# Nanobody side chains against a WYL domain

The target was a WYL domain-containing protein from Paenibacillus, possibly a single domain of it: MEAWMQKYKGSMVELIYSDGAERFTKRVVRILSVHGSYVLAYCTERRAVRSFALGGILAYQPLRGRGA

The starting binder was a 125-residue nanobody: QVQLQESGGGLVQPGGSLRLSCAASGLVDSIFAVGWFRQAPGKEREFVAMILRTVDFTDYADSVKGRFTISRDNGKNTVYLQMDSLKPEDTAVYYCAATSSPTVDFHDPNDYKSWGQGTQVTVSS

The predicted pose of the binder on its target:
């Protein structure tokens, strides 16, 4: 997972993560930086930077081109 | 547990400056991020700025960019908010907050688990 995030640094990706309440959240983000156990990413929906623990990410895939 | 104590608030004229401090104690090595939030009367608590404890990363609300600067001194377990070019709309109670979670929306106050008591900043002529 960390290597994939490094490969896609600067790219738009789709993440599915668990928020700890058995809910799954899907976000489209731009990966800004990767830090061993977490990533910093710009969340387009929230228009804000967020941090995601790698251990909480359930699925990830690249987006081609434009948003969403 | 983490305890936070704000200081440095006060009354200032428009265009003036204040420096807020947030001193942390307790399990300070567990802190992932520290944020400043503010709440004006009748409004919800809003994000001002954040800083990570161990990595050089900061973010600011658009309304304060270029006027406010967040910084840290990990040797003193203290985060600072330098507020310059203050405006009447900056009048609020300012709170510092901390989270130990590396999964966090930095702008969302609900993602911060530890809070200070707040310090009043009043900007008026």
């Amino acid at each position: 997972m960390e290597a994939w995030m490094q490969k896609y640094k600067g790219s738009m990706v789709e993440l599915i993560y668990s928020d700890g309440a058995e809910r799954f959240t899907k976000r489209v983000v731009r990966i800004l930086s990767v830090h061993g156990s977490y990533v910093l990413a710009y969340c387009t929906e929230r228009r804000a930077v967020r941090s995601f623990a790698l251990g909480g990410i359930l699925a990830y895939q690249p987006l081609r081109g434009r948003g969403a | 547990q983490v305890q936070l104590q704000e200081s440095g608030g006060g009354l200032v004229q428009p265009g003036g400056s204040l420096r807020l401090s947030c001193a942390a104690s307790g399990l300070v090595d567990s802190i992932f991020a520290v944020g400043w939030f503010r709440q004006a009367p009748g409004k919800e608590r809003e994000f001002v700025a954040m800083i990570l404890r161990t990595v050089d990363f900061t973010d600011y609300a658009d309304s304060v960019k270029g006027r406010f600067t967040i910084s840290r001194d990990n040797g003193k377990n203290t985060v600072y908010l330098q507020m310059d070019s203050l405006k009447p709309e900056d009048t609020a109670v300012y709170y510092c907050a901390a989270t130990s979670s590396p999964t966090v929306d930095f702008h969302d106050p609900n993602d911060y688990k530890s809070w200070g008591q707040g310090t009043q900043v009043t900007v008026s002529s």

The site lay mostly on target strands, including Y17, H35, Y38, L40 and the stretch from A48 to A53, with S37 and R46 in loops. The nanobody met it with F32 in CDR1, L52, V55 and F57 in CDR2, and residues 102 to 107 in CDR3. Numbering is sequential along each chain and follows no antibody scheme.

All structures and binding effects here were computed, with outcomes judged from the predicted complexes and nothing measured. Each variant was compared with the parent sequence, the best design up to that point.

## The faces around target H35, Y17 and Y38

V55Q/F57W in CDR2 weakened predicted binding. V55 had rested on target H35, and F57 on target L40 and V49. The variant could not be placed reliably, and this pair alone did not reveal whether the polar glutamine or the larger ring mattered.

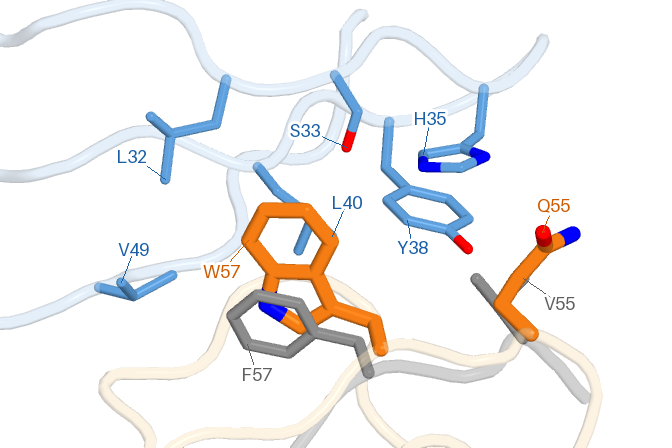
V55Q/F57W near target H35, L40 and V49, with old side chains gray, new ones orange and target residues blue. Dashes in these pictures mark polar contacts in a single prediction; only those that persist from model to model count as bonds in the text.

T103L in CDR3 was predicted to be very damaging. Threonine had packed against target Y17 and F52 and hydrogen-bonded to the backbone of A53. The leucine variant had no dependable docking position, perhaps because this spot needs a side chain that can hydrogen-bond.

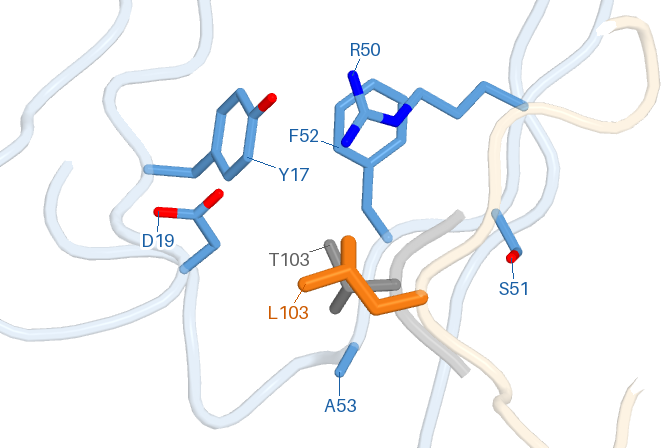
T103L beside target Y17, F52 and A53.

With F32Y in CDR1, the nanobody was much less likely to bind, by the model. F32 had lain against target Y38 and S51. Tyrosine adds only a hydroxyl, yet the placement became uncertain, hinting at little room for a polar tip on the ring.

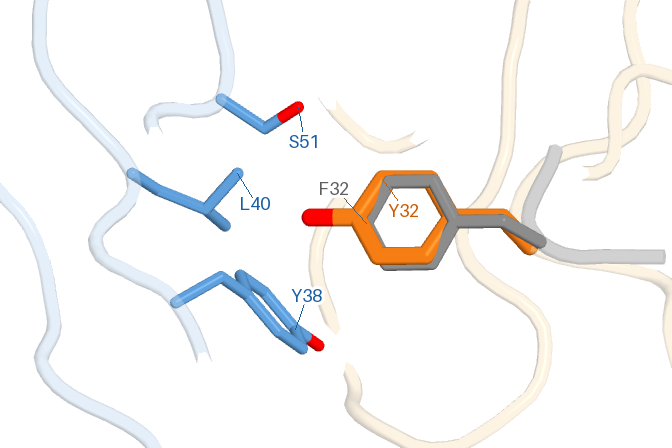
F32Y near target Y38, L40 and S51.

F32M also reduced predicted binding sharply. No clear binding mode emerged. Methionine is hydrophobic but flexible, and may be a poor substitute for a flat ring against target Y38.

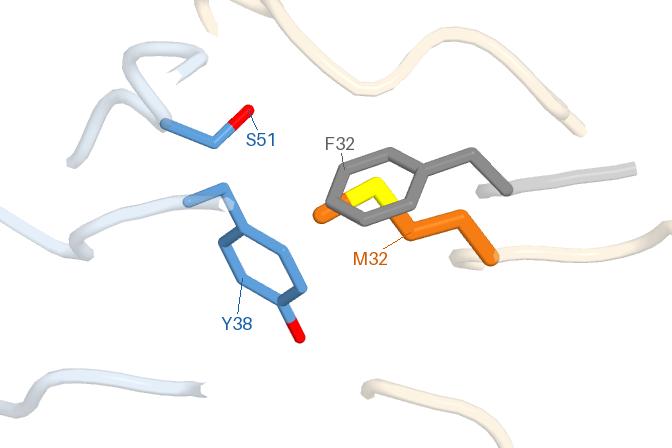
F32M with target Y38 and S51.

V55I/T103D was predicted to be advantageous and became the parent sequence. I55 stayed on target H35, as valine had. D103 gave up threonine's contacts with target F52 and A53, but kept the packing on Y17, hydrogen-bonded to it and formed a salt bridge with R50. Nearby, binder P102 lost its packing on target A53, and binder D105 its packing on R50. An acid suits a spot between a tyrosine hydroxyl and an arginine, although the two changes were not tested separately.

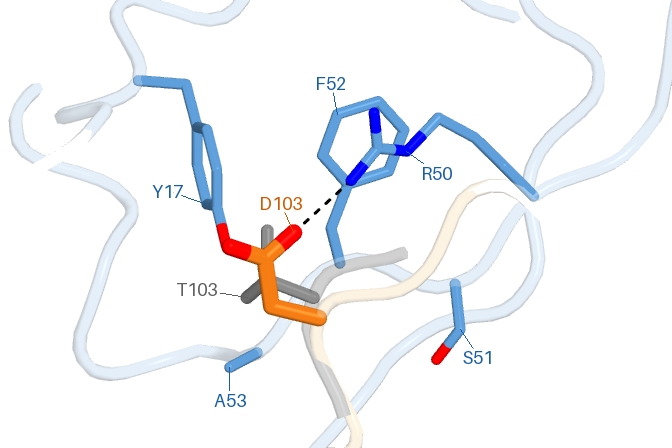
T103D among target Y17, R50, F52 and A53.

## CDR1 and the target strand at S51

Predicted binding was far weaker with F32D. A small, charged side chain replaced the ring on target Y38 and S51, and the model found no convincing complex. Aspartate offers little packing surface and is costly to shield from water, which could explain the result.

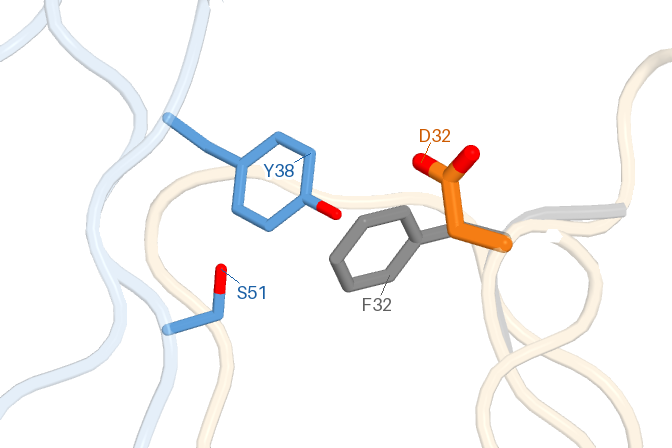
F32D near target Y38 and S51, with the variant laid onto the earlier design's pose.

F106W was predicted to do severe damage. Binder F106 had packed broadly across target L40, V49, R50 and S51. With tryptophan the nanobody's position was unresolved, suggesting that the larger ring did not fit there.

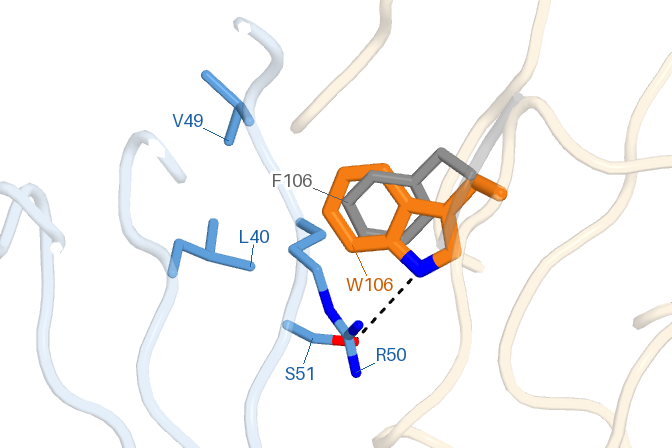
F106W against target L40, V49, R50 and S51.

F32I left the nanobody far less likely to bind in the model. Again there was no trustworthy arrangement to inspect. Isoleucine branches close to the backbone and probably could not reproduce the ring's fit against target Y38 and S51.

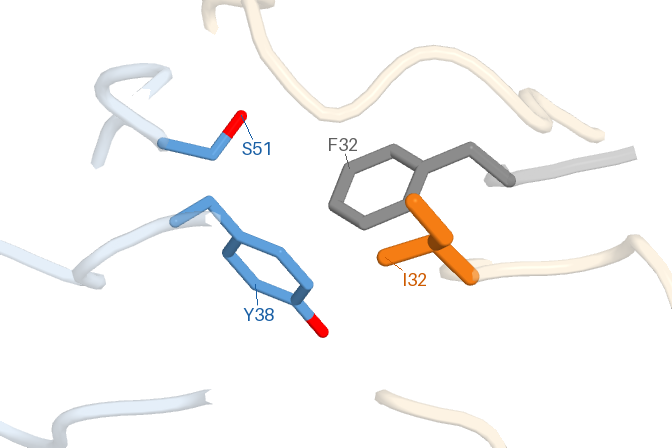
F32I next to target Y38 and S51.

V104Y greatly reduced predicted binding. Binder V104 had made a backbone-to-backbone hydrogen bond with target S51, and the variant did not dock convincingly. Tyrosine has the same backbone groups, so its bulk may have kept the chains from approaching closely enough to pair.

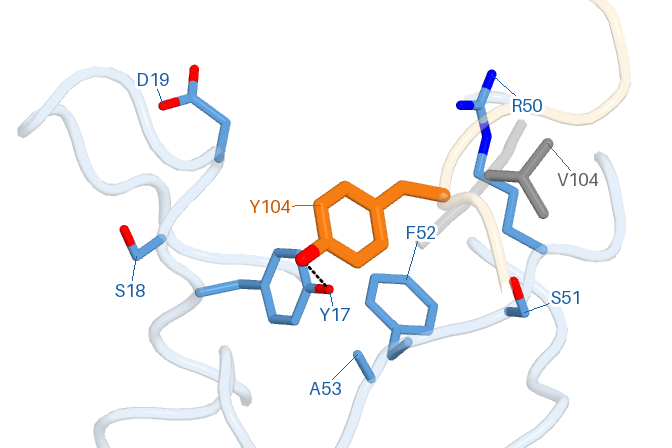
V104Y near target D19, R50, S51 and F52.

F32L was predicted to be damaging, though less so than the earlier changes there. Leucine still packed on target Y38 but no longer on S51, and binder F106 lost its packing on S51 too. Binder P102 gained packing and a backbone hydrogen bond with target A53, and V104 gained a hydrogen bond to S51, without making up the difference. Leucine seemed to mimic the ring only in part.

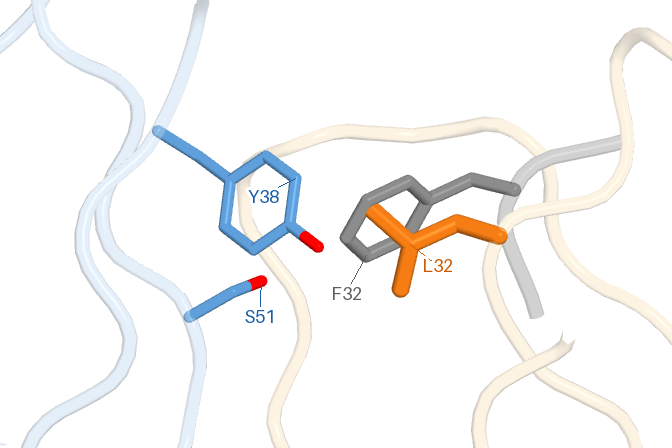
F32L alongside target Y38 and S51.

## The CDR2 and CDR3 surfaces

P102I was predicted to be tolerated, with no clear gain, so the parent sequence stayed. Proline had packed on target Y38 and hydrogen-bonded through its backbone to S51. Isoleucine kept both interactions and also reached S37 and A53. The contacts did not explain why this extra packing brought no benefit.

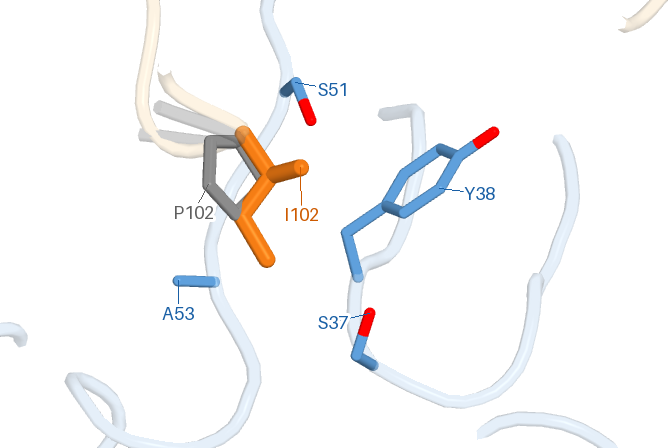
P102I among target S37, Y38, S51 and A53.

Under F57Y/D103P, predicted binding fell steeply. The model could not settle on a complex. Tyrosine added a hydroxyl to the ring that had lain on target L40 and V49, while proline removed the acid that had engaged Y17 and R50. Either could have been responsible.

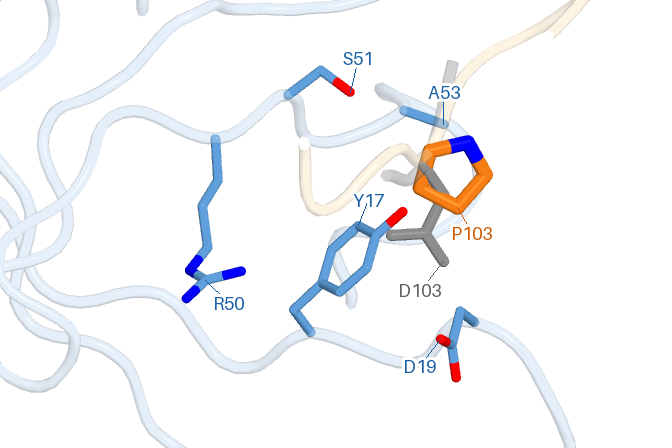
D103P near target Y17, R50 and A53.

F32Y/F106L was much less likely to bind, according to the model. It altered both the ring on target Y38 and the ring spanning L40 and V49 to S51, and its placement was unreliable. F32Y alone had already caused a large predicted loss, so the effect of leucine remained unknown.

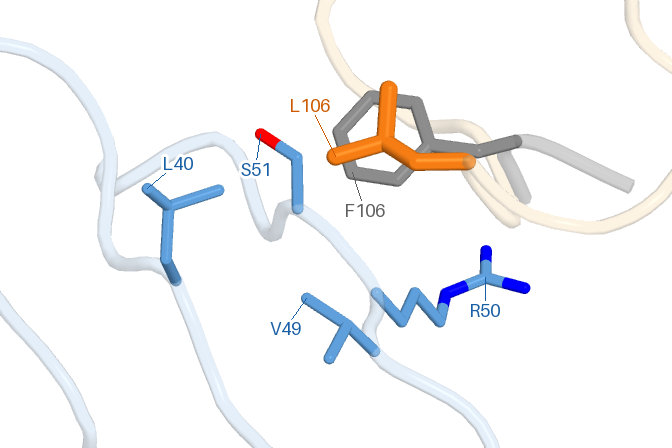
F106L with target L40, V49, R50 and S51.

I55Q left predicted binding essentially unchanged and was not carried forward. Glutamine packed on target H35 just as isoleucine had, so this position appeared to accept polar and nonpolar side chains. In hindsight, that pointed toward F57W in the earlier V55Q/F57W loss and toward T103D in the V55I/T103D gain, though neither was isolated.

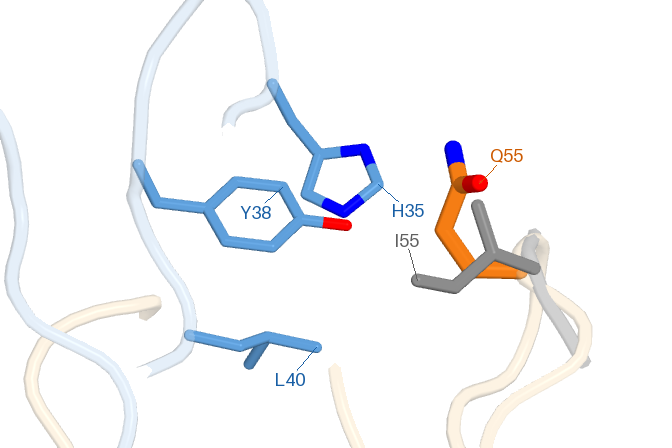
I55Q beside target H35, Y38 and L40.

L52N/D105Y made predicted binding much weaker. Binder L52 had packed on target L40, whereas asparagine only grazed Y38. Y105 lay against target R46 and R50 but could not keep aspartate's salt bridge to R46. Binder T54 gained a hydrogen bond to target Y38. Losing the hydrophobic contact, the charge pair or both probably outweighed these additions.

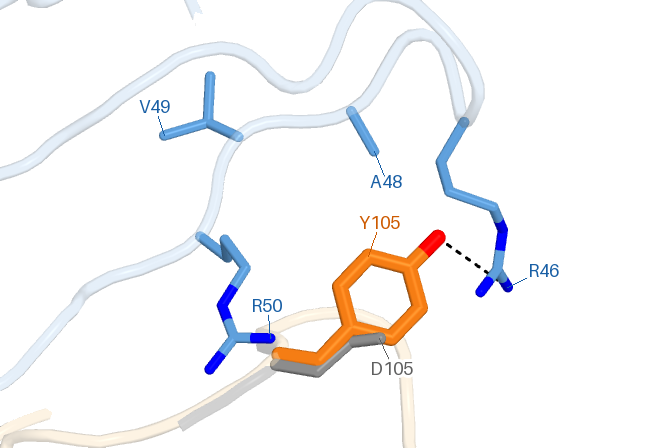
D105Y near target R46 and R50.

T54R/D103P was predicted to be highly damaging. Binder T54 had no consistent target contact in the parent sequence, and this variant's binding mode was uncertain. Proline again removed the acid facing target Y17 and R50, and it also restricts the backbone. That made it a plausible cause, but it was never tried alone.

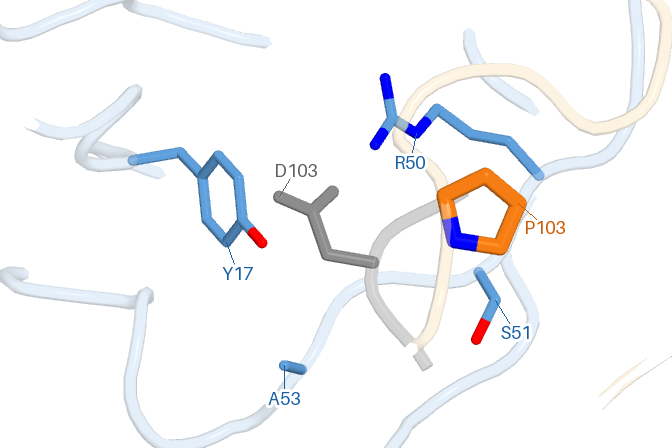
D103P near target Y17 and R50, with the variant laid onto the earlier design's pose.

## The flanks of the CDR3 contact

P102V improved predicted binding and became the parent sequence. Valine kept proline's packing on target Y38 and its backbone hydrogen bond to S51, and added packing on A53. Isoleucine had also reached A53 without a gain, so that contact could not be the whole explanation. The more compact valine may simply have fitted better.

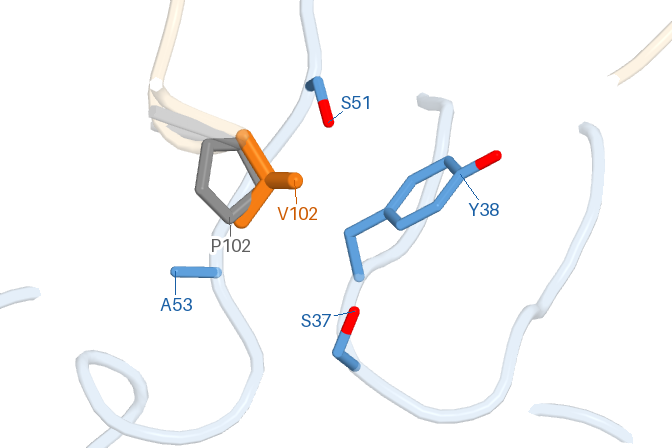
P102V among target S37, Y38, S51 and A53.

With H107R, predicted binding was stronger, and the change was kept. Arginine packed on target A48 as histidine had, while binder D105 added packing against target R46, its salt-bridge partner. The arginine made no salt bridge of its own with the target, so the benefit may have been indirect, through the positioning of the loop.

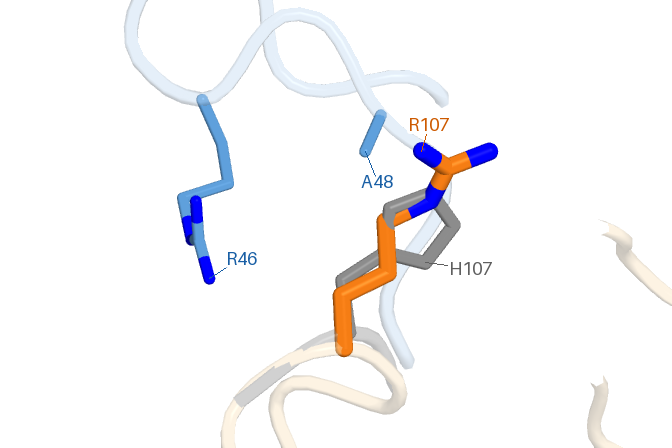
H107R near target R46 and A48.

## The assembled interface

The best design overall carried V55I/P102V/T103D/H107R: QVQLQESGGGLVQPGGSLRLSCAASGLVDSIFAVGWFRQAPGKEREFVAMILRTIDFTDYADSVKGRFTISRDNGKNTVYLQMDSLKPEDTAVYYCAATSSVDVDFRDPNDYKSWGQGTQVTVSS

Its predicted binding was far stronger than that of the starting nanobody, although confidence in the modelled interface was only moderate.

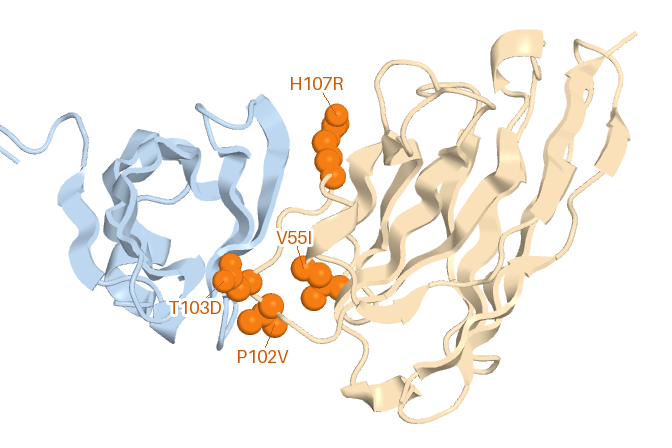
The whole final complex, with the target pale blue, the binder pale orange and side chains that differ from the start as orange spheres.

## What this target wants from a binder

The predictions favor a hydrophobic patch over target Y38, L40 and V49 to S51, supplied by binder F32, L52, F57 and F106. The evidence was firmest for phenylalanine at 32, where every replacement reduced predicted binding, and against tryptophan at 106. L52 and F57 were changed only in pairs, so the case for keeping them is less direct.

Along CDR3, the model favors compact valines at 102 and 104, with their backbones hydrogen-bonded to target S51. It also favors acids facing the target's arginines, D103 for R50 and Y17 and D105 for R46, though both preferences rest on paired changes. Arginine is preferred to histidine at 107, over target A48, while position 55 on target H35 appears permissive.

The predictions argue against enlarging or adding polarity to the hydrophobic patch, placing a bulky ring at 104, or using leucine or proline at 103, where polar contacts seem to matter.